Student: What about that leucine in one of the target's loops, with side chains from the antibody crowding around it?

Tutor: It is a hydrophobic landmark in a largely acidic site on a DUF2185 domain-containing protein from Nocardioides bruguierae. Every structure and binding verdict here comes from computation, not experiment.

Student: The target's sequence is: MDEEHGAETDPRTDPRTGAGLGVSVSRRVHEGERPGYVVRDEPLGPHDSGWQLLVGDETPAELDDPFAIAVLPLAEVARRWPALAAVLRDGPLGGEWVRDAASGRYVPRPGEA

Our starting antibody Fv, numbered sequentially along each chain, is: VH: EVQLVESGGGLIQPGGSLRLSCVVSGFTFRLSLMSWIRQAPGKGLEWVSVILAGGSTKYADSVKGRFTISRDSSQNTLYLQMNSLRAEDTAVYYCARKHLGIMAWGQGTLVTVSS VL: DIQMTQSPSPLSASVGDRVTITCQASQDISNDLNWYQQKPGKAPKLLIHDASYLQAGVPSRFSGSGSGTDFTFTISSLQPEDIATYYCQQIYTTKYTFGGGTKVEIK

In silico complex, binder last:
Amino acid sequence: MDEEHGAETDPRTDPRTGAGLGVSVSRRVHEGERPGYVVRDEPLGPHDSGWQLLVGDETPAELDDPFAIAVLPLAEVARRWPALAAVLRDGPLGGEWVRDAASGRYVPRPGEA
Amino acid sequence: EVQLVESGGGLIQPGGSLRLSCVVSGFTFRLSLMSWIRQAPGKGLEWVSVILAGGSTKYADSVKGRFTISRDSSQNTLYLQMNSLRAEDTAVYYCARKHLGIMAWGQGTLVTVSS
Amino acid sequence: DIQMTQSPSPLSASVGDRVTITCQASQDISNDLNWYQQKPGKAPKLLIHDASYLQAGVPSRFSGSGSGTDFTFTISSLQPEDIATYYCQQIYTTKYTFGGGTKVEIK
């Protein structure tokens, strides 16, 4: 029983796919939990923004769920969580940010140059 | 750029062992779904193994019990430990990353199992 | 395991011809199907992901369609540089399986 089913829905059917970019999100972020951990990787294709969002405390079991990765439109991410706007605008490739609970701001992880 | 560079291939006798390495860059390796895929000379592509972001592993039936996939996230390196090698394991071995439906591949490393 | 049946194999065509390759999955895989081009001595090159999405830098003469179990890959006008072996791959499960390949040759 190790054959796994693909994602329940394909979030890449976003009406903005022709002009928009997708953000990789954990299932918990997709379901509405606030992102606490953000990375920017190299994009792999024309609809990949390179951004990934997690809550930040996902368990190994949550990360191993083959349905655990979903896609949200970049515009929707910016709308849902305005505190990410500065990171999404200015964050460099290879960057990594954590939400500071006290300020609500996303700050680079220690060691980021 | 996303880069995946395999190494560790070579000529080995049946029953021997090799460890393959794949050094990666351009993405958050510790969160990535990583795979080994192989191609025997003149043959098609065959999935070998996967390691999921949470650490779970899966193997093709032809290699179960003999091959072990692992990662060292601090070194951005994926491994394939291959034990009890057989002639039918002769192939080019590719490291691959899946992200949002896209597979990124390395150039491959050749393993030849021959007496 | 999901079996992927690819046809034809091989395929002969002339420069300028429309080339069509089909891939059939043994179960519904939604649109979780990739197409690759492989030239001798090289790693497979991803052309199309998720059935129909063209990778960056891939010429527009390449296209893909289908969902469920039946998928089609098309080269609208075959060029000499398109001589290669083409593979489909299901990505619906983490135990990816590949079609047997279609070697495209010039008549």

How do they meet?

Tutor: That leucine is target L44, contacted by heavy V2, R97, H99 and I102 and by light Q55. CDR-H1 lies along target D41 and E42, while CDR-H2 gathers around target D64. Each variant is compared with the template, our best design so far.

Student: How does heavy L100Q change affinity for the target?

Tutor: It probably raises it. The CDR-H3 leucine rests against target S24, D48 and V71. Glutamine keeps the V71 contact and hydrogen-bonds to S24, while heavy A104 comes against target L44. An amide presumably suits this partly polar spot better than pure hydrocarbon. This variant becomes the template.

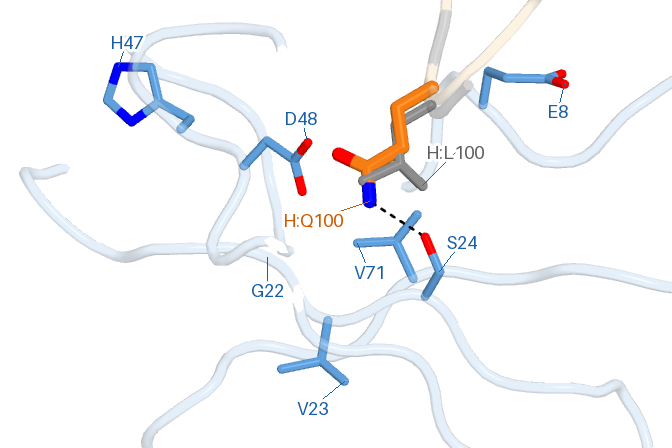
Heavy L100Q near target S24, D48 and V71, with the old side chain gray, the new one orange and target residues blue. Throughout, dashed lines are the polar contacts of just the one model drawn; the discussion ignores those that don't recur across predictions.

Student: What does heavy L33Y do to binding?

Tutor: Nothing notable; predicted binding holds steady. This CDR-H1 leucine has no consistent contact with the target, and tyrosine only grazes target L63, D65 and A68, apparently too lightly to matter. The template keeps leucine.

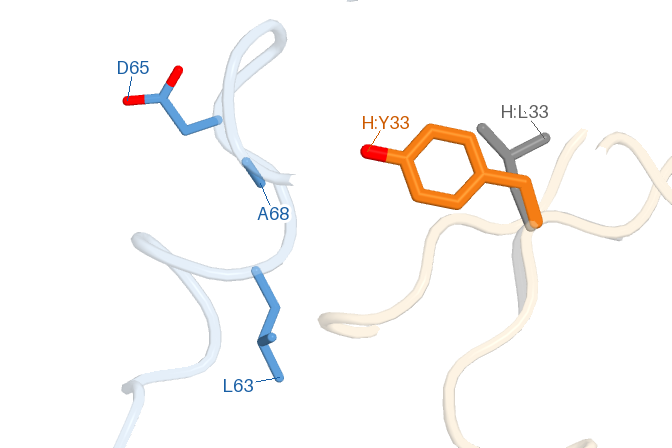
Heavy L33Y beside target L63, D65 and A68.

Student: Does light S52D strengthen binding?

Tutor: No, modelled binding stays about the same. An acid might complement the target's arginines, but neither serine nor aspartate at this CDR-L2 position makes a lasting contact. The edit is left out.

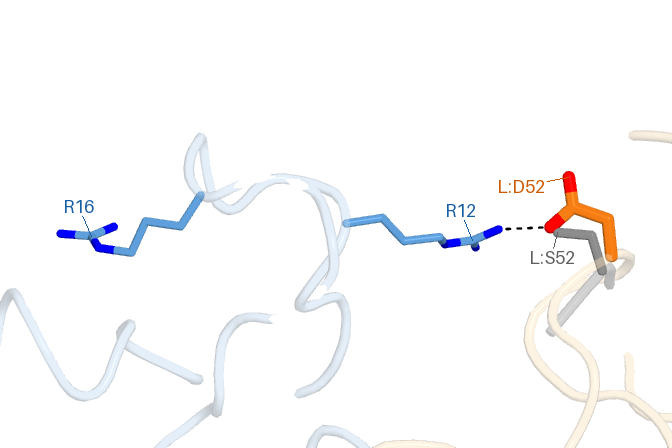
Light S52D with target R12 and R16.

Student: Does heavy L52I + light Y92W undermine what the template already does well?

Tutor: Yes, it is predicted to weaken binding. In CDR-H2, isoleucine keeps leucine's contact with target D64 and adds P66. In CDR-L3, tryptophan lies against target H5 as tyrosine does. Heavy G54 gains a backbone hydrogen bond with target L63, while light Y53 loses its bond to target D14. Neither edit can be singled out from this mixed picture, and both are dropped.

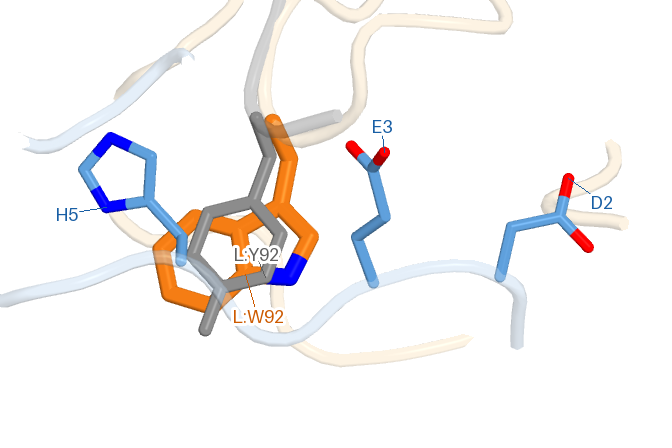
Light Y92W near target D2, E3 and H5.

Student: Would heavy F27K make the binder better?

Tutor: Probably not; it looks far worse. The CDR-H1 phenylalanine sits against target D41, and with lysine the complex can no longer be modelled reliably. An aromatic here often supports the loop's shape, which may matter more than offering that acid an opposite charge. Phenylalanine stays.

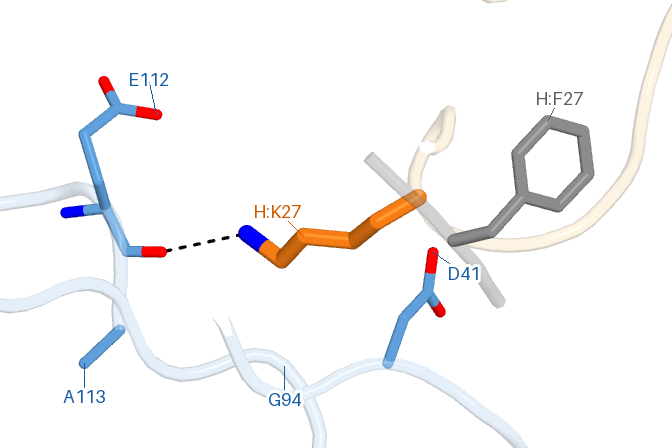
Heavy F27K with target D41 and G94.

Student: How does heavy R30Q + heavy K58H change affinity?

Tutor: It probably lowers it sharply. R30 in CDR-H1 lies against target Y37, hydrogen-bonds to it and forms a salt bridge with target E96, despite the like charge of target R109 nearby. K58 in CDR-H2 pairs with target E4. The variant has no dependable binding arrangement. Removing positive charge opposite these acids is a plausible cause, though the edits' shares are unknown. Neither is kept.

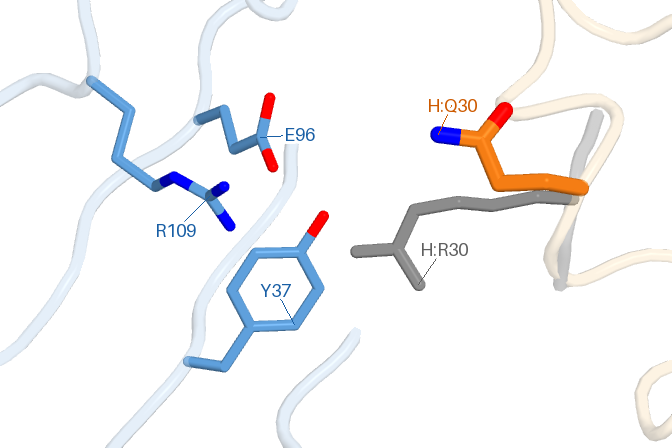
Heavy R30Q among target Y37, E96 and R109.

Student: What does heavy L31T do to binding?

Tutor: It greatly weakens predicted binding. This CDR-H1 leucine meets target L54, whereas the shorter, more polar threonine finds no stable partner. That suggests the hydrophobic contact is valuable and takes a side chain with enough reach. The template is unchanged.

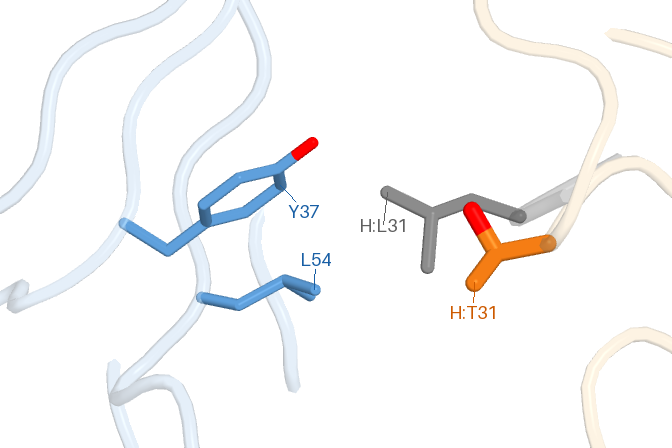
Heavy L31T near target Y37 and L54.

Student: Does heavy I102M strengthen binding?

Tutor: Yes, stronger binding is predicted. Both isoleucine and methionine at this CDR-H3 position nestle against target L44, so the contacts alone don't explain the gain. Perhaps the flexible, unbranched methionine fits the leucine more closely. It joins heavy Q100 in the template.

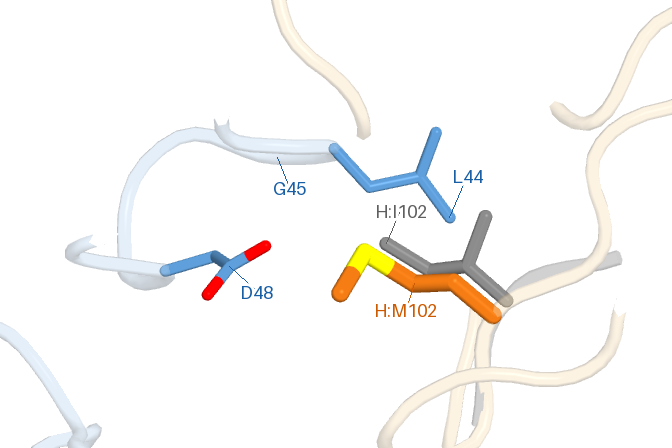
Heavy I102M beside target L44, G45 and D48.

Student: Does light Y53F undermine what the template does well?

Tutor: No, it keeps pace in the predictions. Either ring at this CDR-L2 position lies against target R16, a common pairing of aromatic and arginine. The tyrosine hydroxyl therefore seems dispensable, but with nothing gained, tyrosine remains.

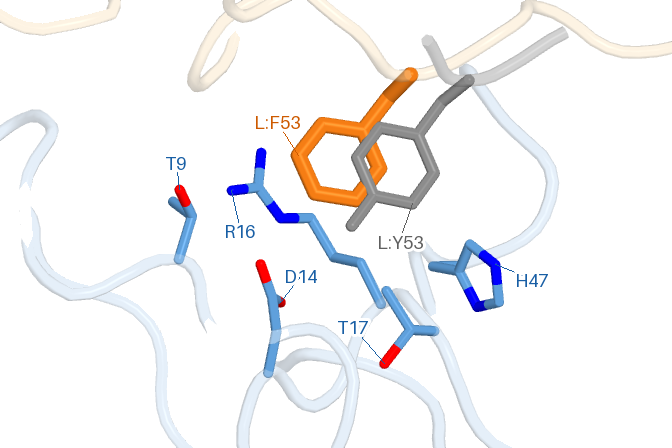
Light Y53F near target D14, R16 and T17.

Student: Would light Q55M + light Y92Q make the binder better?

Tutor: Probably, yes. In CDR-L2, methionine gives up glutamine's hydrogen bond to the backbone of target L44 and just brushes that residue. In CDR-L3, tyrosine skims target E4 and H5, and glutamine skims D2 and H5. Heavy M102 also gains contact with target G45. The fit around the L44 loop may improve, but these faint changes explain little, and neither edit can claim the credit. Both enter the template.

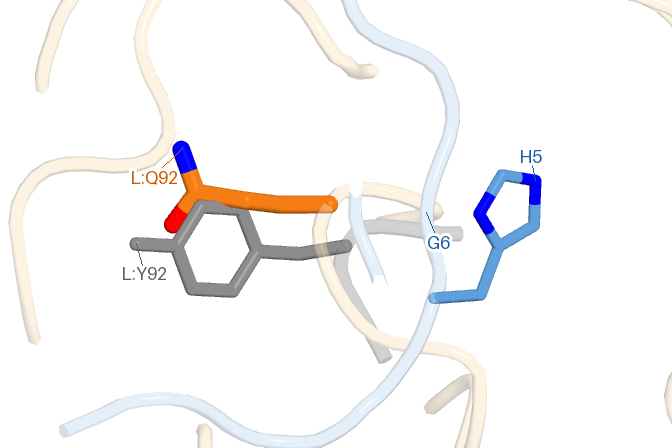
Light Y92Q beside target H5 and G6.

Student: How does heavy H99Y change affinity?

Tutor: It probably lowers it a great deal. The CDR-H3 histidine touches target L44 and hydrogen-bonds to target D48. Tyrosine preserves both interactions, adds a hydrogen bond to target S24, and presses against S24 and D48. Those contacts don't account for the loss, although the larger ring might crowd the space. Extra contacts need not mean a better fit, and histidine stays.

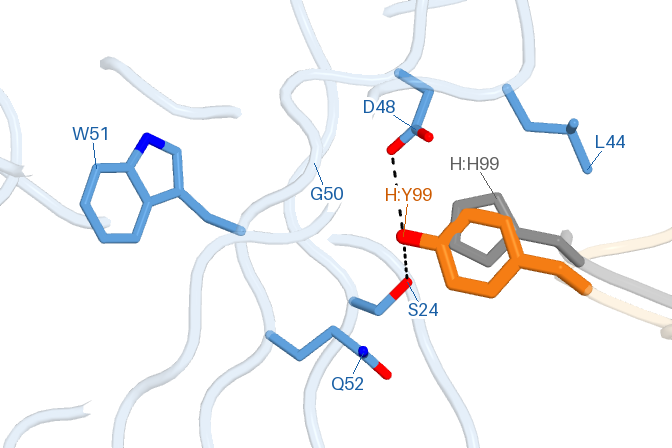
Heavy H99Y among target S24, L44 and D48.

Student: What does heavy G54N do to binding?

Tutor: Predicted binding becomes much weaker. The CDR-H2 glycine hydrogen-bonds to target D64 through its backbone. Asparagine contacts target P60 and D64, bonding to the former's backbone and to the latter. However, the binder shifts, heavy G55 and S56 lose their backbone bonds to D64, and S56 no longer rests against it. A side chain here seems to disrupt the loop's cradle for the acid, so we keep glycine.

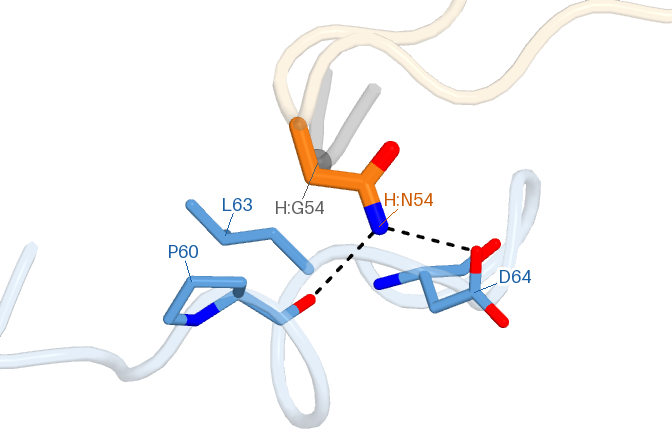
Heavy G54N near target P60, L63 and D64.

Student: Does heavy G55D + heavy H99S strengthen binding?

Tutor: No, computed binding gets far weaker. Aspartate in CDR-H2 retains glycine's backbone bond to target D64, but puts one acid beside another. Serine in CDR-H3 still touches target L44 but lacks histidine's bond to target D48. The binder moves: heavy R97 comes against L44, heavy A104 leaves it, and heavy R30 stops leaning on target Y37. Either edit could be responsible, and neither goes forward.

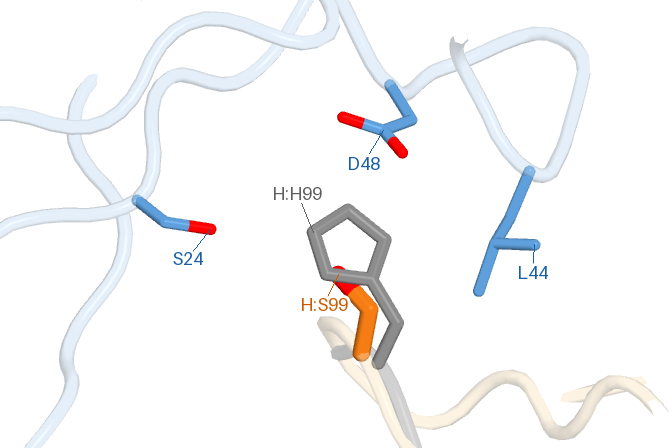
Heavy H99S with target S24, L44 and D48.

Student: Does light A56F undermine what the template does well?

Tutor: No, its predicted binding keeps pace. Alanine in CDR-L2 hardly reaches target P46, while phenylalanine spreads across target L44, G45 and P46. The ring is accommodated, but the contacts don't show why the added coverage brings no benefit. The template retains alanine.

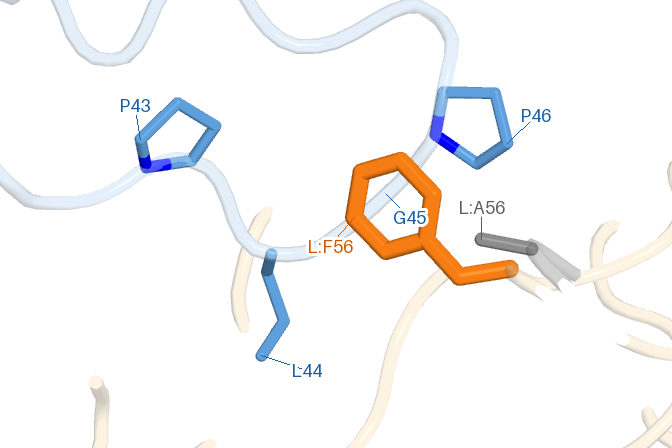
Light A56F along target L44, G45 and P46.

Student: Would heavy Q100L make the binder better?

Tutor: Probably not; it looks worse. Restoring leucine in CDR-H3 trades glutamine's hydrogen bond to target S24 and contact with V71 for nonpolar contact with target S24 and D48. The same preference thus appears in both directions and in different templates, supporting the idea that this spot favors a polar partner. Glutamine stays.

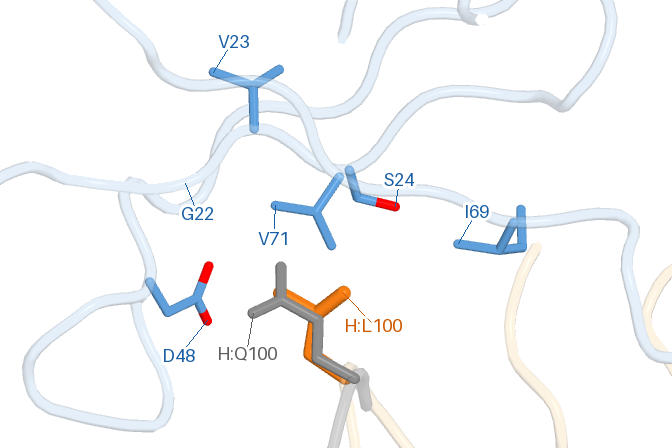
Heavy Q100L near target S24, D48 and V71.

Student: How does heavy G26R + heavy H99N change affinity?

Tutor: It probably lowers it substantially. The CDR-H1 glycine makes a backbone-to-backbone hydrogen bond with target E42, while arginine holds no regular contact. Asparagine in CDR-H3 keeps histidine's interactions with target L44 and D48 and adds a bond to S24. The binder settles differently, bringing heavy V2 against target E42 and heavy L31 against target S24 and V25. Losing the backbone bond may hurt, but the edits cannot be separated, and both are discarded.

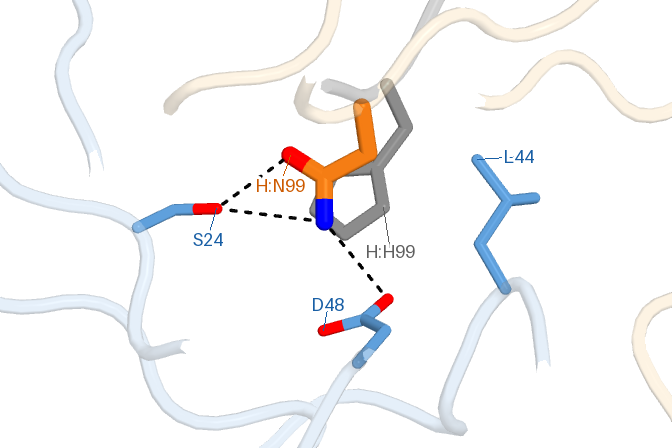
Heavy H99N beside target S24, L44 and D48.

Student: Which design comes out best overall?

Tutor: The template carrying heavy L100Q + heavy I102M + light Q55M + light Y92Q. It is predicted to bind far better than the starting antibody, with a confidently modelled interface. Its sequence is: VH: EVQLVESGGGLIQPGGSLRLSCVVSGFTFRLSLMSWIRQAPGKGLEWVSVILAGGSTKYADSVKGRFTISRDSSQNTLYLQMNSLRAEDTAVYYCARKHQGMMAWGQGTLVTVSS VL: DIQMTQSPSPLSASVGDRVTITCQASQDISNDLNWYQQKPGKAPKLLIHDASYLMAGVPSRFSGSGSGTDFTFTISSLQPEDIATYYCQQIQTTKYTFGGGTKVEIK

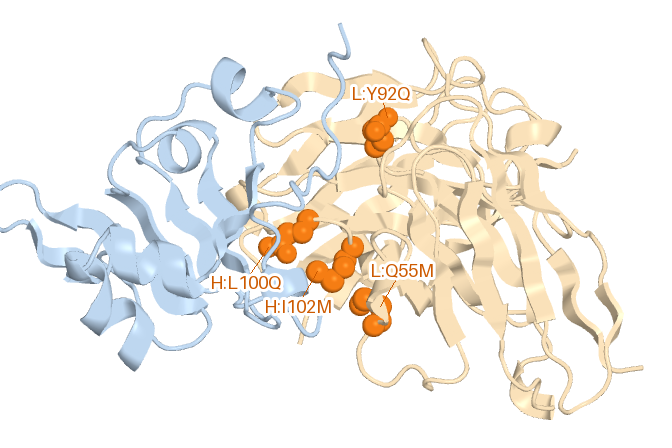
The whole final complex, with the target pale blue, the binder pale orange and side chains that differ from the start as orange spheres.

Student: So what does this target want from a binder?

Tutor: In CDR-H3, the predictions favor glutamine at heavy 100 to bond with target S24, and methionine at heavy 102 against target L44. They also favor histidine at heavy 99, between target L44 and D48. Every variant replacing it fares far worse, though only tyrosine is tried alone.

In CDR-H1, they favor the aromatic heavy F27 by target D41 and the hydrophobic heavy L31 against target L54. Heavy G26, bonded to target E42, and the positive heavy R30, facing target Y37 and E96, look worth preserving, although their evidence comes from paired edits. In CDR-H2, heavy G54, G55 and S56 offer backbone hydrogen bonds to target D64, with glycine at 54 the clearest preference.

The light chain looks more tolerant. Either tyrosine or phenylalanine at light 53 suits target R16, which also forms a salt bridge with light D50, and light M55 and Q92 are favored as a pair.

The predictions argue against adding a side chain at heavy 54, putting a bulkier ring at heavy 99, shortening heavy L31, or trading heavy F27 for a positive charge simply because the site is acidic. They favor matching each patch's chemistry while leaving the backbone hydrogen bonds intact.